The target is an ABM domain-containing protein from Rhodobacterales, possibly one domain of it. Its site is mostly helical, mixing hydrophobic patches with charged side chains.

Target sequence: MFVVTVTFTLKPGKRSAFLPLMVENASTSLRGEPGCQQFDVCLGDDPETVFLYEVYDDSMAFSAHLESAHFQSFDTAVADMIATKVVHQYSEVIR

Starting antibody Fv: VH: DVQLQESGPSLVKPSQTLSLTCSVTGDSKTSKYRSWIRKFPGNRLEYMGYVGRSGRPYYNPSLKSRISITRDTSKNQYYLDLNSVTTEDTATYYCANGLGTYWGQGTLVTVSA VL: DIVLTQSPATLSVTPGNSVSLSCRASQSVYTSVHWYQQKSHESPRLLIKYASLRESGIPSRFSGSGSGTDFTLSINSVETEDFGMYFCQQPVTWPSTFGGGTKLEIK

Predicted structure:
């Protein structure tokens, strides 16, 4: 298993525009990527923060996600909405 | 700002290889994906393919046996080769950033004997 | 491949009036439709992304709506600079595909 977490801090007022695009990218990944096991879009109390919890078969499956047409479209479309993006990757998962 | 500019021959003979270059200039924080799109006479658009972050190409299945997309990252250039052209390949060829979000100026290529 | 059907092929309008352009997909593309404008001798310009999100710098008279298979680009109070070709695109199901276009012309 290969886990990826992403924390977005969005520019002020951008969550309402960002969130539908993020949810569509997550849904498209789950439907279209054989190696994408889980893709959760998580919201807390901070209106400017969106957290992702992603599970892939392995690091190559995550690379396939990053190379996909739907990710390219999403990444390009939201670039101007993001203040910061923090990505962590985990190759060992204890269950 | 990022600028994309296509270059190459404006006339190619049938059965030859059409070769175009996309030169990318400007400082950009945006997507490093580059794609080729063509517009036929009569306003039909076709997405030909793109090159991803690793340099791996992705081709429209309708062109897969004829198309090659490559890059030279040191020159910030992206290349299209289309083999065995016919008059039906006459079109305006665009390079683009992202999946067609931003477009170059376009170059008309005529395939004629 | 996903087929996008744009209608009408040509739309004649007097400046100041409002119009709607249709794009229909052969299968659901959810909200993943982009709209482009192309004027004579220019490259396409992105207007609307993901059905309804207006690109930065695009006038508020342009708006988009729809989901699933039926999408609409609306232009409120058409201006003379708006005449030209309009294309829809689905950018997410490979291969990416475009509609046949709608020509917006002066009546």
């Amino acid at each position: 298993m290969f886990v990826v977490t992403v924390t977005f801090t969005l520019k002020p007022g951008k969550r309402s525009a960002f969130l539908p695009l993020m949810v569509e990218n997550a849904s498209t990944s789950l439907r279209g990527e054989p190696g994408c096991q889980q893709f959760d879009v998580c919201l807390g109390d901070d209106p400017e923060t969106v957290f992702l919890y992603e599970v892939y078969d392995d690091s190559m499956a995550f690379s396939a996600h990053l190379e996909s047409a739907h990710f390219q479209s999403f990444d390009t479309a939201v670039a101007d909405m993001i203040a910061t993006k923090v990505v962590h990757q985990y190759s060992e998962v204890i269950r | 700002d990022v600028q994309l500019q296509e270059s190459g021959p404006s006339l190619v003979k049938p059965s030859q290889t059409l070769s175009l270059t996309c030169s990318v200039t400007g400082d950009s924080k945006t997507s490093k994906y580059r794609s080729w799109i063509r517009k036929f006479p009569g306003n039909r658009l076709e997405y030909m393919g793109y090159v991803g972050r690793s340099g791996r190409p992705y081709y429209n299945p309708s062109l897969k046996s004829r198309i090659s997309i490559t890059r030279d990252t040191s020159k910030n250039q992206y290349y299209l080769d289309l083999n065995s052209v016919t008059t039906e390949d006459t079109a305006t060829y665009y390079c683009a950033n992202g999946l067609g979000t931003y477009w170059g100026q376009g170059t008309l290529v005529t395939v004629s004997a | 491949d996903i087929v996008l059907t744009q209608s009408p092929a040509t739309l004649s309008v007097t400046p100041g009036n409002s119009v709607s352009l249709s794009c229909r997909a052969s299968q659901s593309v959810y909200t993943s439709v982009h709209w482009y404008q192309q004027k004579s001798h220019e490259s396409p310009r992105l207007l609307i992304k993901y059905a309804s999100l207006r690109e930065s710098g695009i006038p508020s008279r342009f708006s988009g709506s729809g989901s699933g298979t039926d999408f609409t680009l609306s232009i409120n109070s058409v201006e003379t600079e708006d005449f030209g070709m309009y294309f829809c695109q689905q950018p997410v199901t490979w291969p990416s595909t475009f509609g046949g276009g709608t020509k917006l012309e002066i009546k």

Structures and verdicts on binding are all computed, not measured. Numbering is sequential along each chain. Binder residues are marked VH or VL, and unmarked residues belong to the target.

## Candidate 1

Problem: VH Ser54 hydrogen-bonds to Glu67, VH Gly98 grazes Gln72 and Thr76, and VH Leu99 rests against Ala69 and Gln72. What follows from VH p.Ser54Gly, p.Gly98Ser and p.Leu99His?

Solution: By the model, binding is much less likely than for the starting design, which remains the current lead. No reliable pose emerges; losing a hydroxyl and hydrophobic packing may both matter.

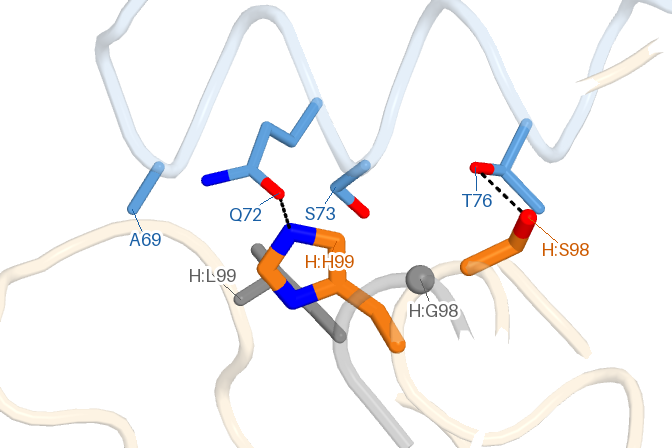
VH p.Leu99His and p.Gly98Ser near Ala69 and Gln72, with old side chains gray, new ones orange and target residues blue. The close-ups each come from a single predicted structure, whose polar contacts are dashed; the description keeps to bonds found in a majority of the models.

## Candidate 2

Problem: VH Tyr58 lies against Glu67, and framework VL Lys49 hydrogen-bonds to Ala77's backbone. How do VH p.Tyr58Arg and VL p.Lys49Glu fare?

Solution: Predicted binding becomes far less likely. The new contacts are uncertain, but glutamate cannot replace lysine as a hydrogen-bond donor.

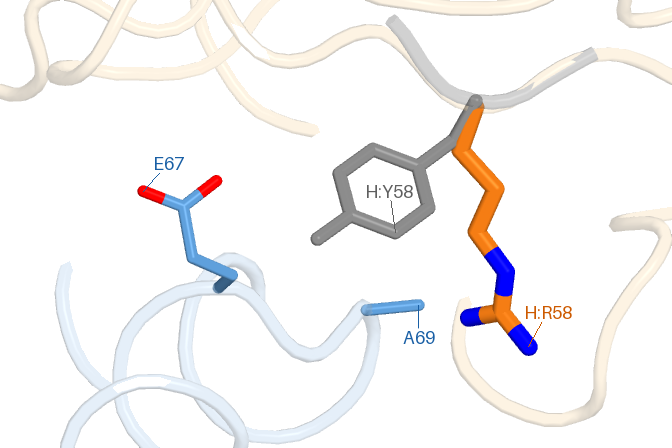
VH p.Tyr58Arg overlaid on the earlier pose, near Glu67 and Ala69.

## Candidate 3

Problem: VL Leu53 meets Leu21, and VL Trp94 brushes Ala69. What about VL p.Leu53Met and p.Trp94Tyr?

Solution: The model finds this candidate much less likely to bind and cannot place it reliably. Both swaps are conservative, so shape may matter.

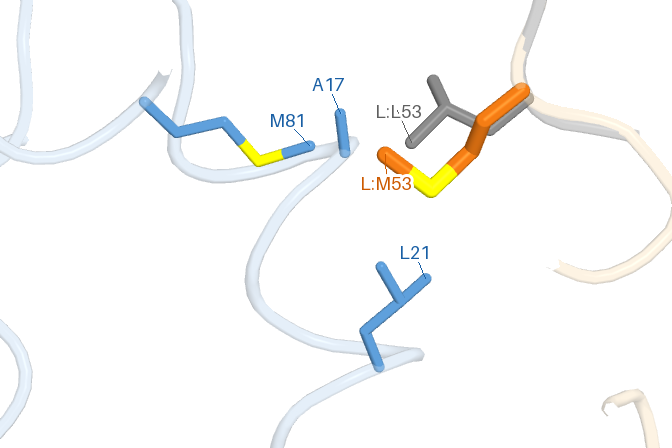
VL p.Leu53Met overlaid on the earlier pose, near Ala17, Leu21 and Met81.

## Candidate 4

Problem: VH Gly98 skims the target, VL Ser32 hydrogen-bonds to Glu24, and VL Tyr50 to Ser73 and Phe74's backbone. What do VH p.Gly98Tyr, VL p.Ser32Asn and VL p.Tyr50Phe do?

Solution: Computed chances of binding fall sharply. Phenylalanine lacks the bonding hydroxyl, and the larger residues may crowd the interface.

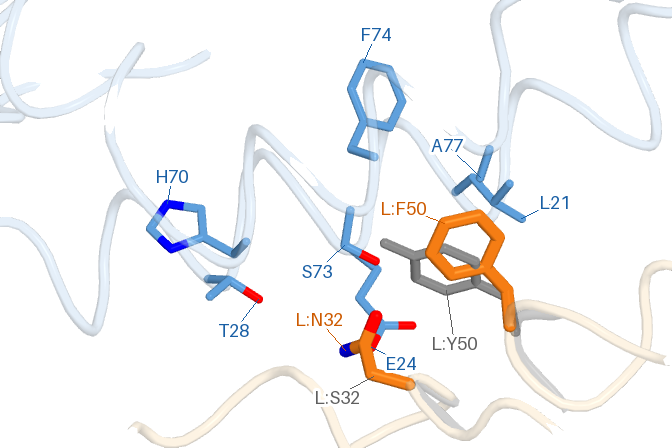
VL p.Tyr50Phe and p.Ser32Asn overlaid on the earlier pose, near Glu24, Ser73 and Phe74.

## Candidate 5

Problem: VH Arg53 forms a salt bridge with Asp75, VH Leu99 contacts Ala69 and Gln72, and VL Pro91 meets Ser73. How do VH p.Arg53Lys, VH p.Leu99Asn and VL p.Pro91Ser compare?

Solution: Binding is much less likely, by the model. Asparagine may sacrifice hydrophobic packing, though no swap is isolated.

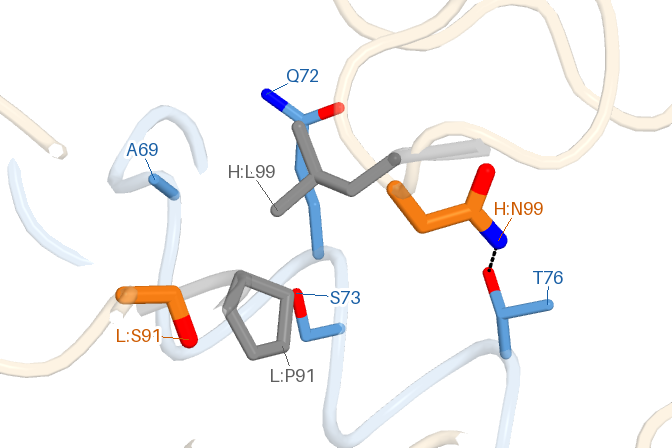
VH p.Leu99Asn and VL p.Pro91Ser near Ala69, Gln72 and Ser73.

## Candidate 6

Problem: VH Lys32 has no lasting contact, VL Thr31 hydrogen-bonds to Glu24, and VL Pro91 meets Ser73. What follows from VH p.Lys32Arg, VL p.Thr31Ile and VL p.Pro91Ser?

Solution: This candidate is more likely to bind, by the model, and becomes the current lead, carrying all three swaps forward. VL Ile31 trades hydrogen bonds for packing against Pro20 and Glu24, whose nonpolar carbons plausibly suit it. VL Ser91 only grazes His70 and Ser73, and VH Arg32 has no steady partner.

Elsewhere, VH Tyr47 gains a hydrogen bond to Gln72, VH Tyr50 settles against Ala69, and VH Leu99 shifts from Ala69 and Gln72 toward Thr76. VL Ser32 loses its backbone bond to Glu24. No single swap can take the credit.

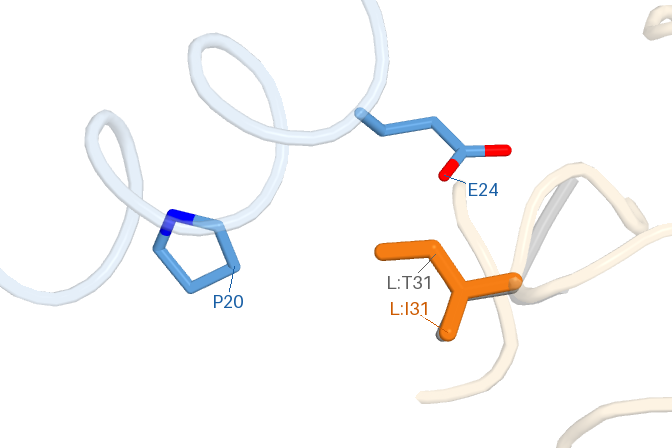
VL p.Thr31Ile beside Pro20 and Glu24.

## Candidate 7

Problem: VH Gly98 grazes Gln72 and Thr76, while VL Trp94 now rests on Ala69. What about VH p.Gly98Asn and VL p.Trp94Tyr?

Solution: Against the new lead, modelled binding is far less likely. Asparagine may crowd CDR-H3, or the smaller ring may cover Ala69 poorly.

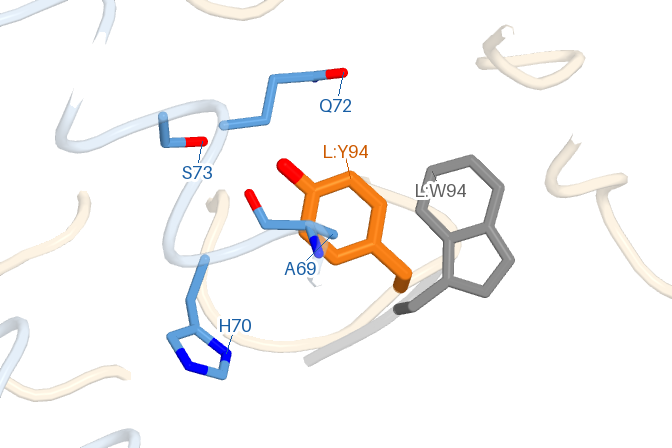
VL p.Trp94Tyr overlaid on the earlier pose, near Ala69 and His70.

## Candidate 8

Problem: VH Arg53 now just brushes Glu67, and VL Ser32 hydrogen-bonds to Glu24. How do VH p.Arg53His and VL p.Ser32Gly fare?

Solution: The model makes binding much less likely. Glycine has no hydroxyl to offer Glu24, a plausible cost.

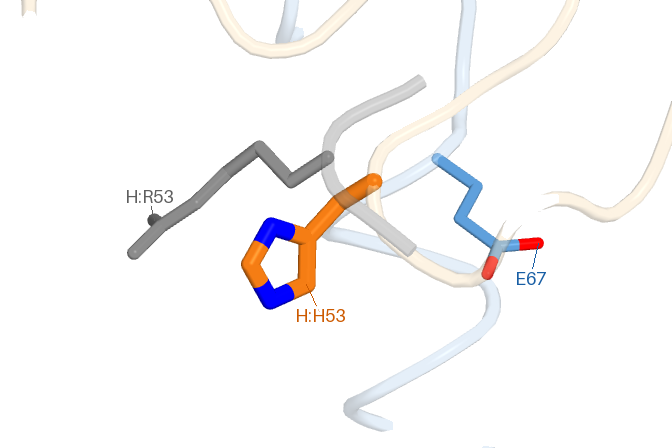
VH p.Arg53His near Glu67.

## Candidate 9

Problem: VH Arg56 skims Glu67, and VH Tyr58 lies against it. What do VH p.Arg56Ser and p.Tyr58Phe do?

Solution: They leave the design far less likely to bind, by the model. Removing a positive charge and a hydroxyl may make CDR-H2 less suited to this glutamate.

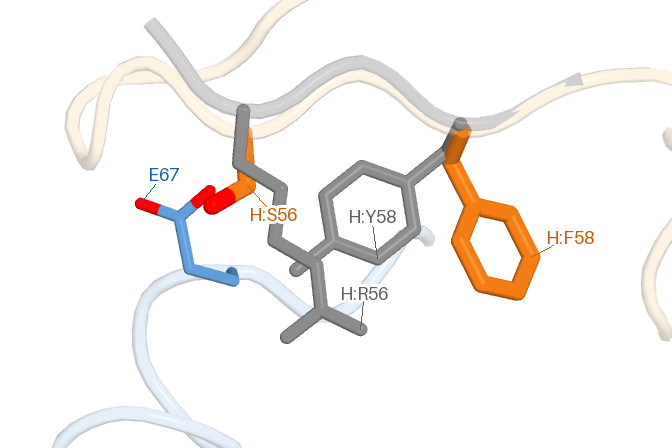
VH p.Tyr58Phe and p.Arg56Ser overlaid on the earlier pose, near Glu67.

## Candidate 10

Problem: VH Asn97 and VH Gly98 both lightly touch Thr76. What follows from VH p.Asn97Asp and p.Gly98Lys?

Solution: Binding is predicted to be much less likely. Burying new charges against a neutral patch could be costly.

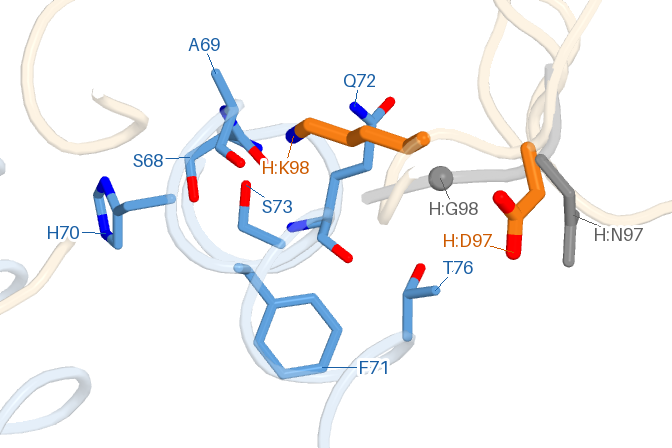
VH p.Gly98Lys and p.Asn97Asp overlaid on the earlier pose, near Gln72 and Thr76.

## Candidate 11

Problem: VL Tyr30 leans on Arg31, while VL Tyr50 sits among Leu21, Glu24, Ser73 and Ala77 and bonds to Phe74's backbone. What about VL p.Tyr30Ala and p.Tyr50Met?

Solution: The computed likelihood of binding drops steeply. Losing both rings probably removes broad packing, along with the hydrogen bond.

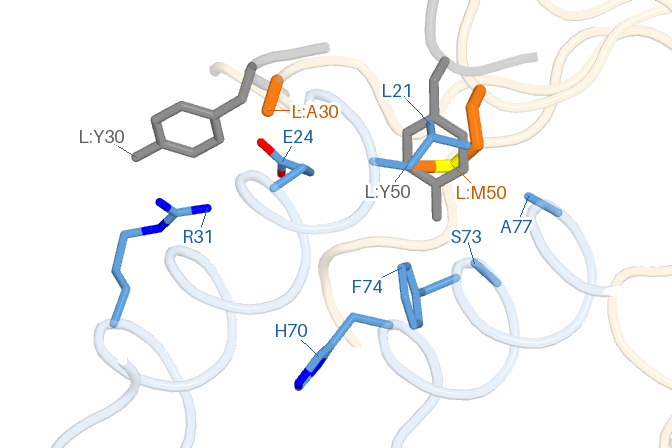
VL p.Tyr50Met and p.Tyr30Ala near Leu21, Arg31 and Phe74.

## Candidate 12

Problem: VH Gly98 grazes Gln72 and Thr76, VL Leu53 covers Ala17 and Leu21, and VL Val92 brushes Thr28 and Arg31. How do VH p.Gly98Asn, VL p.Leu53Met and VL p.Val92Leu compare?

Solution: By the model, this candidate is much less likely to bind. Each replacement is longer and may fit poorly.

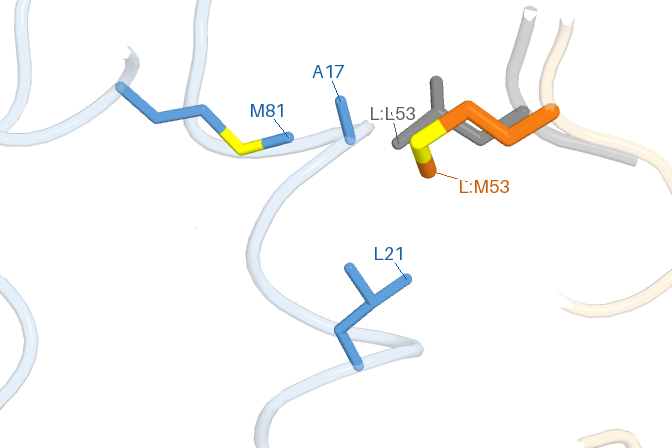
VL p.Leu53Met near Ala17, Leu21 and Met81.

## Candidate 13

Problem: VH Asn97 skims Thr76, and VL Tyr30 leans on Arg31. What do VH p.Asn97His and VL p.Tyr30Leu do?

Solution: Modelled binding becomes far less likely. Arg31 may prefer an aromatic face, although the histidine could also be responsible.

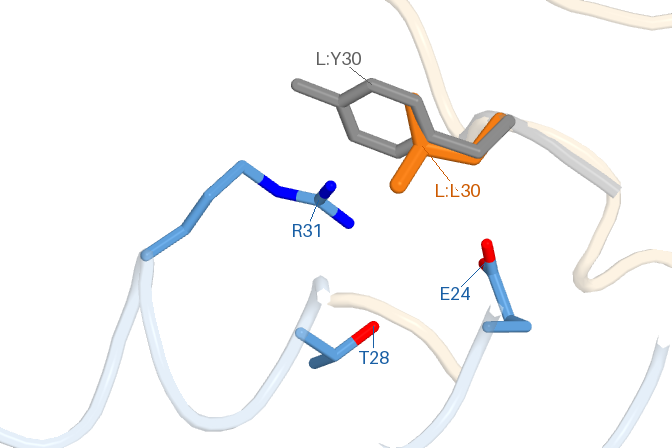
VL p.Tyr30Leu overlaid on the earlier pose, near Thr28 and Arg31.

## Candidate 14

Problem: VH Arg53 brushes Glu67, and VH Leu99 nestles against Ser73, Thr76 and Ala77. What about VH p.Arg53Gln and p.Leu99Asn?

Solution: The model rates binding much less likely. Lost positive charge or poorer hydrophobic packing could explain it.

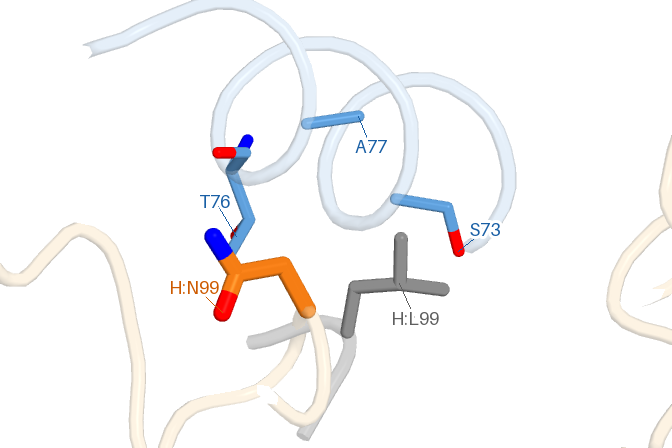
VH p.Leu99Asn overlaid on the earlier pose, near Ser73, Thr76 and Ala77.

## Candidate 15

Problem: VH Tyr58 contacts Glu67, VH Asn97 grazes Thr76, and VH Leu99 meets Ser73, Thr76 and Ala77. How do VH p.Tyr58Leu, p.Asn97Pro and p.Leu99Val fare?

Solution: Predicted binding is far less likely. The smaller side chains may fall short of the target, and proline may distort CDR-H3.

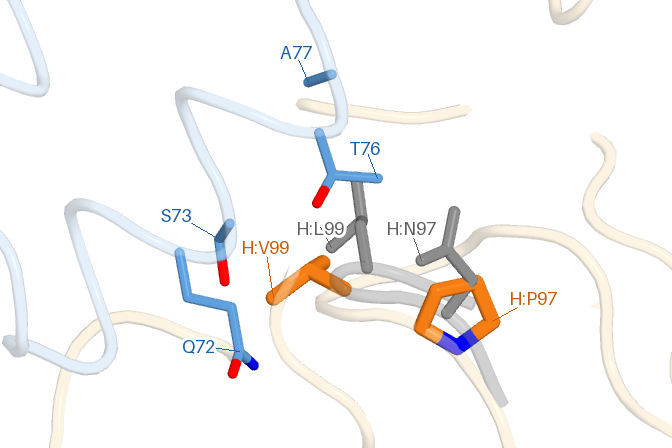
VH p.Leu99Val and p.Asn97Pro overlaid on the earlier pose, near Ser73 and Thr76.

## Candidate 16

Problem: VH Tyr50 hydrogen-bonds to the backbones of Glu67 and Ala69, while VH Ser54 and VH Arg56 skim Glu67. What follows from VH p.Tyr50Arg, p.Ser54Pro and p.Arg56Ile?

Solution: This combination is much less likely to bind, by the model. With no dependable pose, lost tyrosine bonds and a strained CDR-H2 remain guesses.

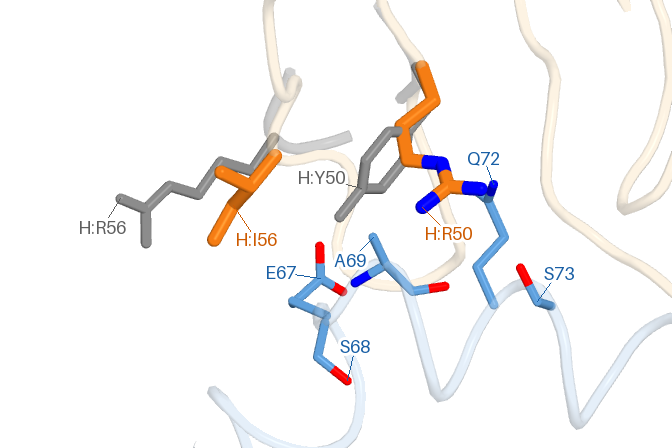
VH p.Tyr50Arg and p.Arg56Ile overlaid on the earlier pose, near Glu67, Ala69 and Gln72.

## Candidate 17

Problem: VH Ser31 touches and hydrogen-bonds to Thr76, while VL Ser96 in CDR-L3 has no lasting contact. What do VH p.Ser31Asn and VL p.Ser96Leu do?

Solution: The model finds binding far more likely, and both swaps join the current lead. VL Leu96 reaches Ala69, whereas VH Asn31 has no steady partner. Leucine covering alanine's methyl group plausibly outweighs the lost hydrogen bond, but neither swap is tested alone.

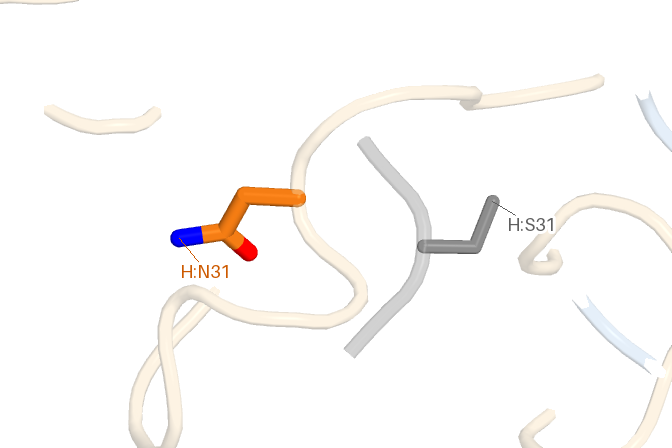
VH p.Ser31Asn, with the old binder overlaid on the new pose and no target residue close enough to draw.

## What the target wants

Candidate 17 is the best overall, predicted to be far more likely to bind than the start. It carries VH p.Ser31Asn and p.Lys32Arg with VL p.Thr31Ile, p.Pro91Ser and p.Ser96Leu.

Final sequence: VH: DVQLQESGPSLVKPSQTLSLTCSVTGDSKTNRYRSWIRKFPGNRLEYMGYVGRSGRPYYNPSLKSRISITRDTSKNQYYLDLNSVTTEDTATYYCANGLGTYWGQGTLVTVSA VL: DIVLTQSPATLSVTPGNSVSLSCRASQSVYISVHWYQQKSHESPRLLIKYASLRESGIPSRFSGSGSGTDFTLSINSVETEDFGMYFCQQSVTWPLTFGGGTKLEIK

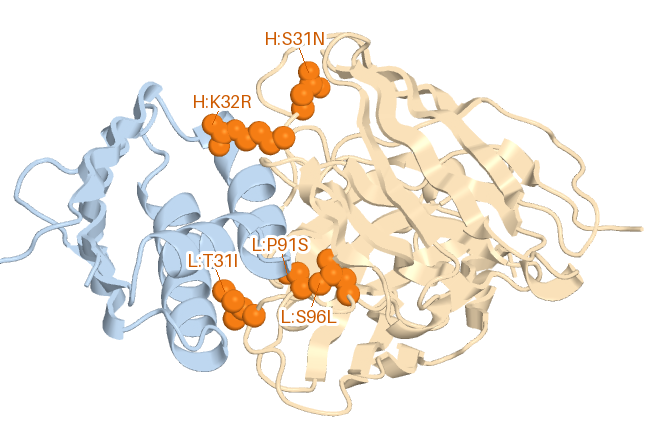
The final complex, with the target pale blue, the binder pale orange and changed side chains as orange spheres.

In this confidently modelled interface, the predictions favor hydrophobic side chains against the helices: VL Ile31 on Pro20, VL Leu53 on Ala17 and Leu21, VL Trp94 and VL Leu96 on Ala69, and VH Leu99 on Ser73, Thr76 and Ala77. Tyrosines at VH 33, VH 50 and VL 50 combine packing with hydrogen bonds to the target's backbone, while VH Tyr58 and VL Tyr30 cover Glu67 and Arg31.

Polar partners complete the fit. VL Ser32 bonds to Glu24, VL Lys49 bonds to Ala77's backbone, and VH Arg32 now forms a salt bridge with Asp75, despite the like charge of nearby Lys85.

The predictions disfavor combinations that replace the contacting tyrosines, enlarge VH Gly98, or make VH Leu99 smaller or polar. Because the swaps always come in groups, these preferences for single positions remain inferences.